# A nanobody against the helical face of a betaproteobacterial ATPase

The surface covered by the nanobody consisted mostly of helices, where leucine, methionine and proline side chains lay near charged groups and an adjoining loop. It belonged to an ATPase with chaperone activity from Betaproteobacteria, of which the sequence below may be one domain. Nothing was measured at the bench: all structures and effects on binding were computed.

Target sequence: MSESQSMPVPGSFLALYEHARHGPRVPMREIIERHEFCEDLAGMMREPARALLHEMGITESDVLERCHRGLLDPGSGLSRAEADWVVRRLAELLA

Starting nanobody: EVQLVESGGGVVQPGGSLRLSCVASRIDIEYHTMAWYRQTPGNQRDWLATISYTGRLYYADSVKGRFTVSRDNAKNTVYLQMNSLRPEDTALYYCRDATIDYWGQGTLVTVSS

Numbering is sequential along each chain and follows no antibody scheme. Every mutation was in the nanobody, and each candidate was compared with its parent sequence, the best design up to that point.

At the outset, the nanobody's CDR3 loop lay across target P48, L52 and M56 and the stretch from R66 to D73. Its CDR2 reached target D40, L41 and M44 on one side and, with nearby framework residues, target D73 to G75 on the other.

## 1. A98P

Taken alone, the A98P variant was predicted to bind far less tightly than the parent sequence. The CDR3 alanine had rested against target G70 and D73, and the variant could not be placed reliably. Proline restricts the backbone and removes an amide hydrogen, which may have distorted the loop.

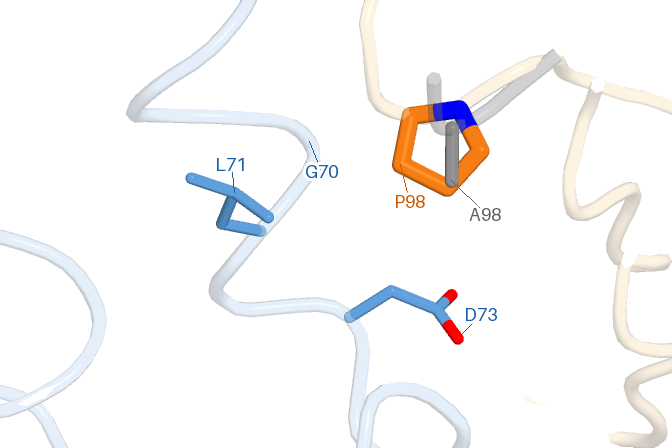
A98P overlaid on the parent's pose near target G70, L71 and D73, with the old side chain gray, the new one orange and target residues blue. Throughout, dashed lines are the polar contacts of just the one model drawn; the text counts only contacts that most of the models share.

## 2. D101I

Computed binding after D101I was much weaker. The CDR3 aspartate had formed a salt bridge with target R69 and a backbone hydrogen bond to target R66, while lying against both. Isoleucine offers these arginines no countercharge, a plausible reason why no dependable pose emerged.

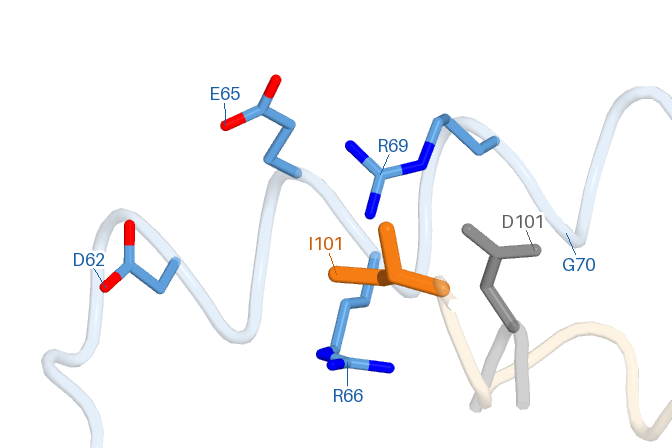
D101I overlaid on the parent's pose near target R66, R69 and G70.

## 3. T99G, I100V and Y102W

What T99G, I100V and Y102W did to predicted binding was weaken it greatly. In the parent's CDR3, T99 had touched target P48, I100 had covered target P48 and L52, and Y102 had met target M56. The variant's placement was uncertain. Trimming two side chains and enlarging a third may have spoiled the nonpolar fit, but their separate effects were unknown.

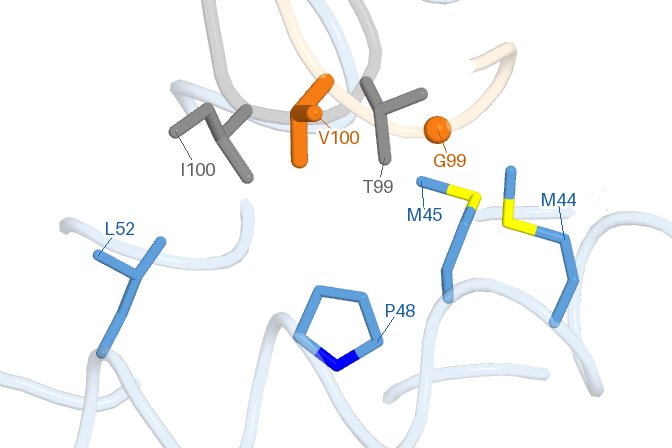
I100V and T99G beside target M44, M45, P48 and L52.

## 4. H32N, R96V and I100D

The candidate with H32N, R96V and I100D was expected to bind far less tightly than its parent. It had no trustworthy pose. CDR1 H32 had touched target P48, while CDR3 R96 had made a salt bridge with target D73 and a hydrogen bond to the backbone of target R69. Valine can form neither side-chain bond, and aspartate at 100 brought charge to a nonpolar patch, so there were several possible causes.

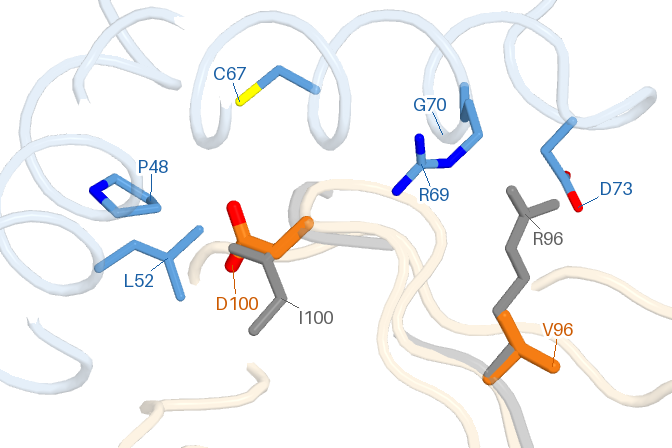
R96V and I100D overlaid on the parent's pose near target P48, L52, R69 and D73.

## 5. Y58S

Binding after Y58S was predicted to be much stronger. The CDR2 tyrosine had lain against target G75. Serine only grazed that glycine, and framework W47 gained a contact with it. Removing the bulky ring may have let the target loop settle against the framework. This candidate became the parent sequence.

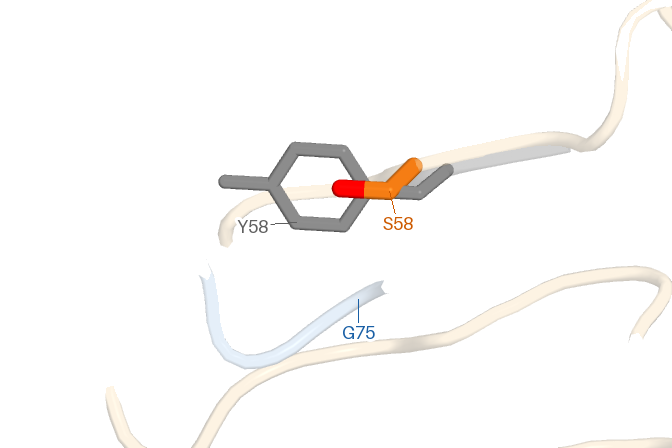
Y58S beside target G75.

## 6. Y31L, S52Y and A98L

Together, Y31L, S52Y and A98L weakened modelled binding. CDR1 L31 kept the tyrosine's contact with target M44. CDR2 Y52 hydrogen-bonded to the backbone of target G75 and S76, where serine had made no lasting contact, and L98 added target G75 to the alanine's partners.

However, nanobody W47 lost target P74, and nanobody T50 gave up its hydrogen bond to target D73 and its packing against target G75, bonding to that glycine's backbone instead. The new contacts apparently did not repay the rearrangement.

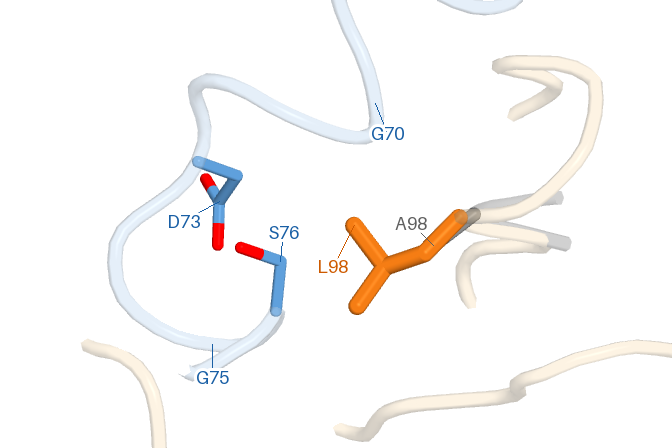
A98L beside target G70, D73, G75 and S76.

## 7. T54N, R56S and T99D

The variant carrying T54N, R56S and T99D was predicted to hold the target far less tightly than its parent. Its position could not be established. CDR2 T54 and R56 had made no persistent contacts, whereas T99 had sat against target M45 and P48. A carboxylate beside these nonpolar residues was a plausible liability, though it was not tested separately.

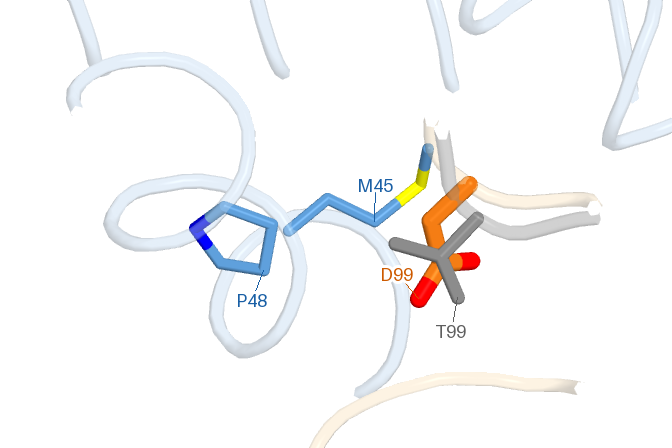
T99D overlaid on the parent's pose near target M45 and P48.

## 8. Y53K

Predicted binding after Y53K was far weaker. The CDR2 tyrosine had hydrogen-bonded to target D40 and covered target L41 and M44, and the variant yielded no convincing complex. Lysine could in principle pair with the aspartate, but its flexible, charged chain probably made a poor substitute for the ring.

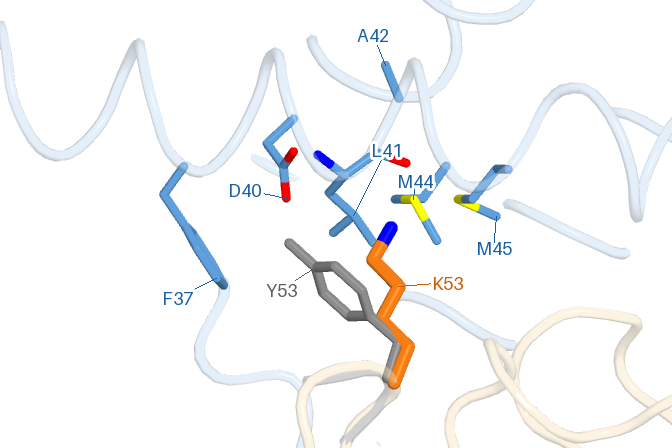
Y53K overlaid on the parent's pose near target D40, L41 and M44.

## 9. S58V, T99S and I100F

What S58V, T99S and I100F did to computed binding was strengthen it. Nanobody I100 had reached target P48 and L52. Phenylalanine kept both, added target M45, A49, V63 and C67, and made a backbone hydrogen bond to target R66, suggesting that it filled a hydrophobic pocket between the helices.

In the nanobody, S99 made only glancing contacts, V58 packed against target G75, Y102 gained target L52 and R66, and A98 lost target G70. The ring was an attractive explanation, but the gain belonged to the three mutations jointly. All were carried into the new parent sequence.

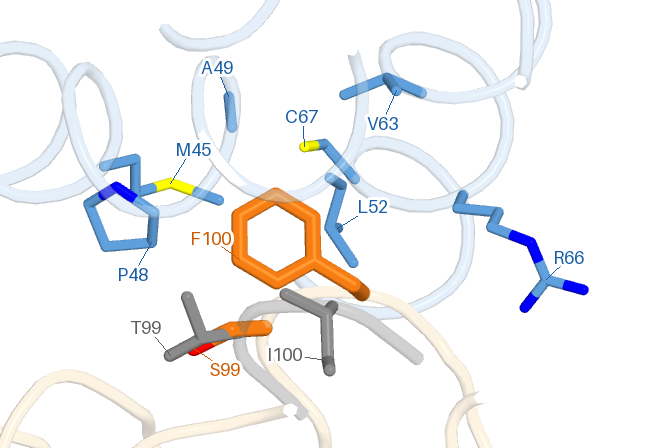
I100F and T99S among target M45, P48, A49, L52, V63, R66 and C67.

## 10. Y31L, T33L and A98L

With Y31L, T33L and A98L, the nanobody was expected to bind about as tightly as its parent. Its L31 met target P48 in place of M44, CDR1 L33 newly reached target L41 and S76, and L98 spread over target G70, D73, G75 and S76. Nanobody W47 and T50 shed the same contacts as in candidate 6. Gains and losses seemed to cancel, and the parent was retained.

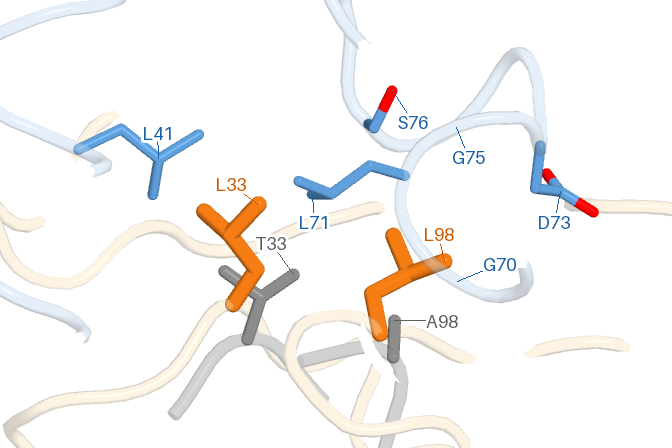
A98L and T33L beside target L41, G70, D73, G75 and S76.

## 11. A98L

Binding after A98L alone was modelled as much weaker. Leucine touched target G70 and G75 as well as the alanine's partner, D73. Yet nanobody W47 again lost target P74, and nanobody T50 lost target D73 and G75. The larger side chain probably displaced the target loop, at a cost that other mutations could sometimes offset.

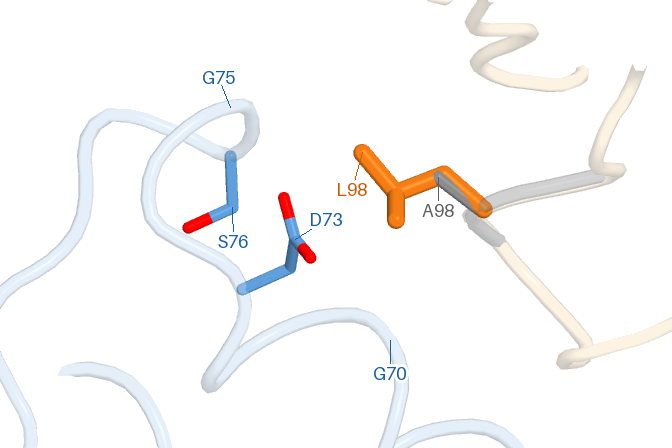
A98L beside target G70, D73, G75 and S76.

## 12. S52Y

What S52Y did to predicted binding was weaken it sharply. Unlike the serine, tyrosine engaged the target, bonding to the backbone of G75 and leaning on S76. The same nanobody W47 and T50 contacts disappeared, suggesting that bulk in CDR2 could disturb this loop just as bulk in CDR3 had.

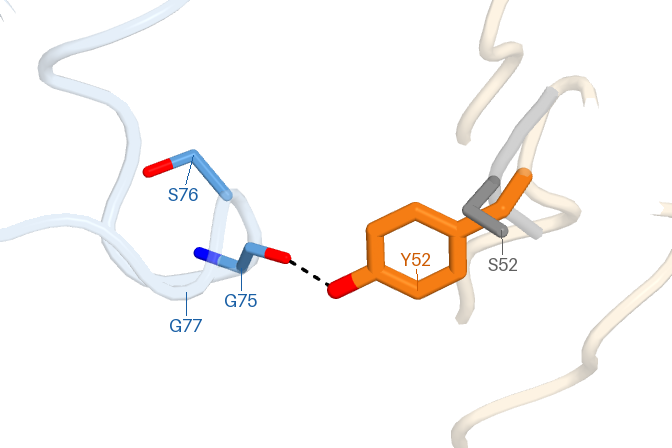
S52Y beside target G75, S76 and G77.

## 13. Y31L, V58S and A98L

The candidate combining Y31L, V58S and A98L was predicted to bind less tightly than its parent. Nanobody L31 shifted from target M44 to P48, S58 lost the valine's contact with target G75, and L98 extended across target G70, D73, G75 and S76. The familiar W47 and T50 losses recurred, perhaps partly offset by a bond from nanobody T50 to the backbone of target G75.

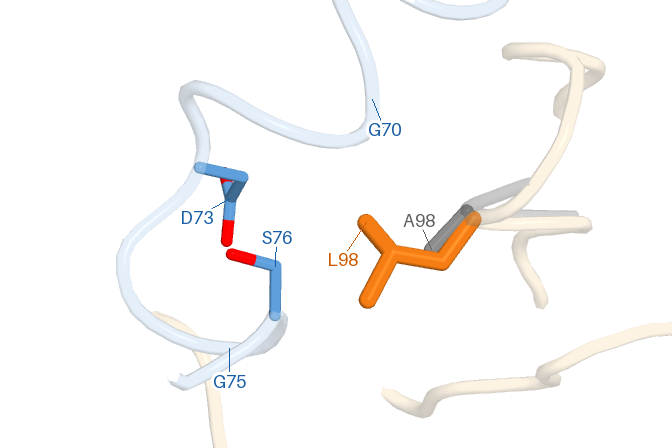
A98L beside target G70, D73, G75 and S76.

## 14. D28I, S52Y and A98L

Computed binding after D28I, S52Y and A98L was about the same. CDR1 position 28 had no lasting contact before or after. Nanobody Y52 reached target F37 and S76, while L98 covered the same residues as in candidate 13.

The W47 and T50 losses persisted, but nanobody T50 bonded to the backbone of target G75, and nanobody Y37 and Y53 gained packing against target D73 and D40, respectively. Two individually damaging mutations were thus tolerated in this combination, for reasons the contacts did not fully explain. The parent stayed in place.

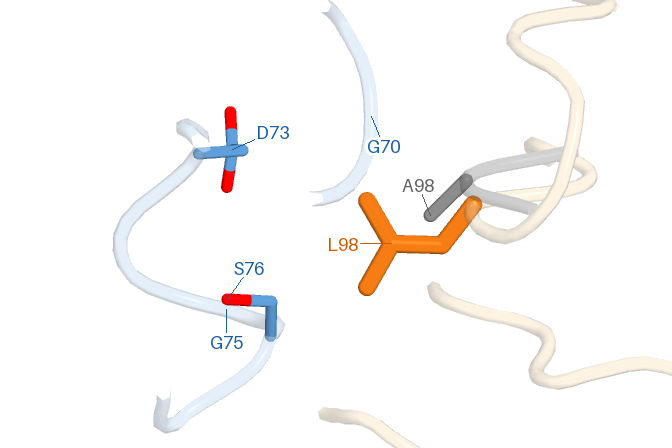
A98L beside target G70, D73, G75 and S76.

## 15. R26S, T50E and R56M

The predicted effect of R26S, T50E and R56M was to weaken binding greatly. No reliable pose remained. Nanobody R26, in CDR1, had only brushed target E55 and M56, and nanobody R56 had lacked a regular partner. Its T50, however, had hydrogen-bonded to target D73, which a glutamate would probably repel, although that mutation was not isolated.

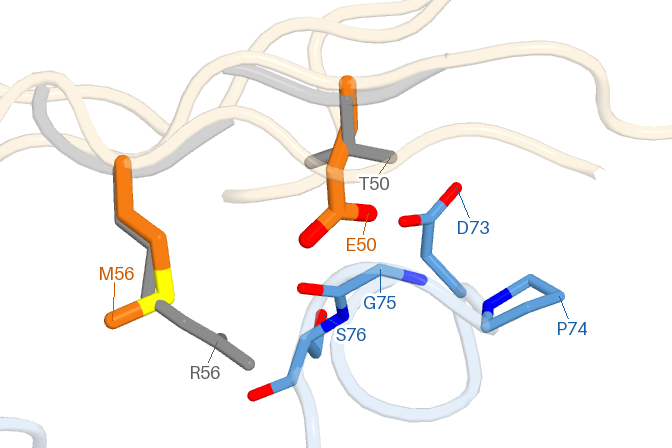
T50E and R56M overlaid on the parent's pose near target D73, P74, G75 and S76.

## 16. Y53E, R56K and S99D

The Y53E, R56K and S99D variant was expected to bind far less tightly than its parent. It could not be positioned with confidence. Nanobody R56 and S99 had made little contact, but glutamate at 53 removed the ring from target L41 and M44 and put a like charge near target D40. Aspartate at 99, near target M45, may have added to the cost.

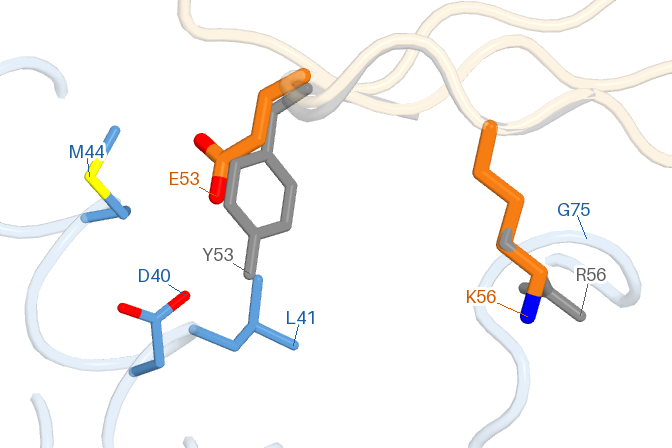
Y53E and R56K overlaid on the parent's pose near target D40, L41, M44 and G75.

## 17. A98N, F100E and D101Q

Binding after A98N, F100E and D101Q was predicted to be much weaker. The complex was left undefined. These CDR3 mutations enlarged the residue beside target D73, replaced the pocket-filling ring with a charge, and neutralized the partner of target R69. Any of them could have contributed.

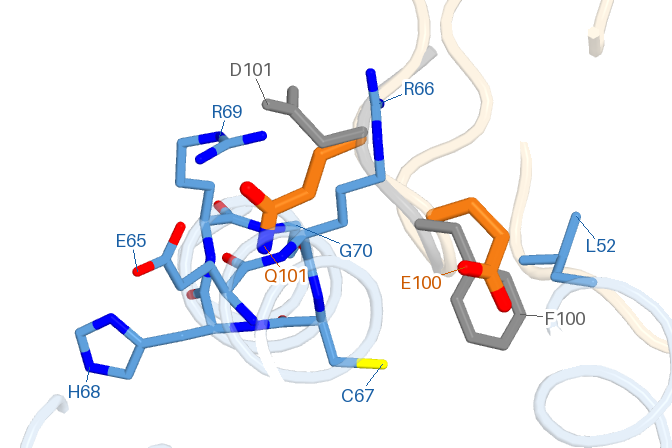
F100E and D101Q overlaid on the parent's pose near target L52, R66, C67 and R69.

## 18. Y31L

What Y31L did to modelled binding was leave it essentially as it was. The CDR1 tyrosine had touched target M44, and leucine touched target P48 instead. One nonpolar contact apparently served as well as the other, and the parent was kept.

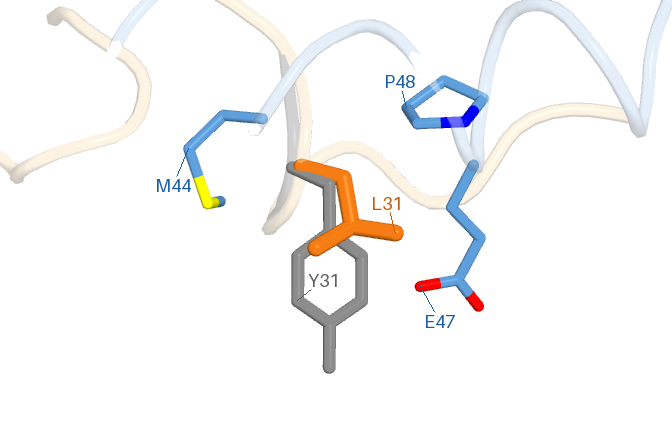
Y31L beside target M44, E47 and P48.

## 19. Y102H

Taken alone, the Y102H variant was predicted to bind far less tightly than the parent sequence. The CDR3 tyrosine had lain against target L52 and R66, and the variant had no credible pose. Histidine's smaller, more polar ring may have covered the leucine and the arginine's aliphatic stem poorly.

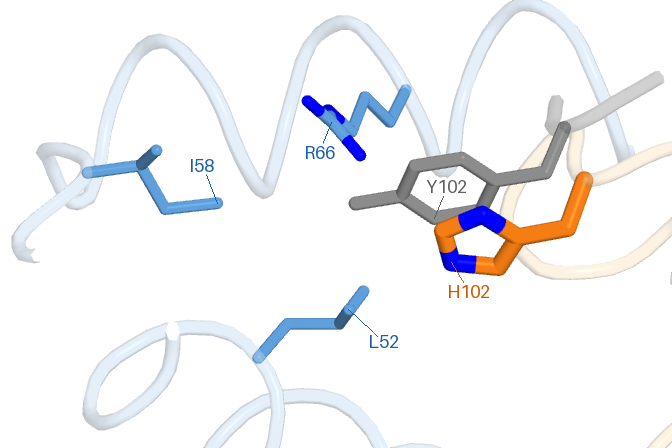
Y102H beside target L52, I58 and R66.

## What the target asked of a binder

The best design was candidate 9, which differed from the start by Y58V, T99S and I100F. Its interface was modelled with confidence, and its predicted binding was far stronger than that of the starting nanobody.

Final nanobody: EVQLVESGGGVVQPGGSLRLSCVASRIDIEYHTMAWYRQTPGNQRDWLATISYTGRLVYADSVKGRFTVSRDNAKNTVYLQMNSLRPEDTALYYCRDASFDYWGQGTLVTVSS

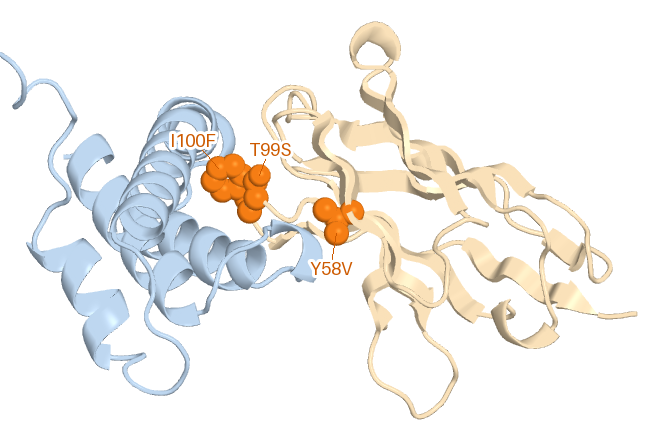
The final complex, with the target pale blue, the nanobody pale orange and side chains that differ from the start as orange spheres.

The predictions favored aromatic side chains on the target's helices: nanobody F100 in the pocket lined by M45, P48, A49, L52, V63 and C67, nanobody Y53 over L41 and M44 with a hydrogen bond to D40, and nanobody Y102 against L52 and R66. They also favored keeping complementary polar groups, with nanobody D101 paired to target R69 and nanobody R96, Y37 and T50 gathered around target D73.

Around the target loop from D73 to S76, the predictions preferred compact nanobody residues: alanine at 98, serine at 52, and serine or valine at 58, leaving room for W47 and T50. Larger residues at 52 and 98 at best broke even, while position 31 accepted either tyrosine or leucine. The choices to avoid were proline at 98, lysine at 53, isoleucine at 101 and histidine at 102. Acidic residues at 50, 53, 99 and 100 also looked unfavorable, though they were seen only alongside other mutations.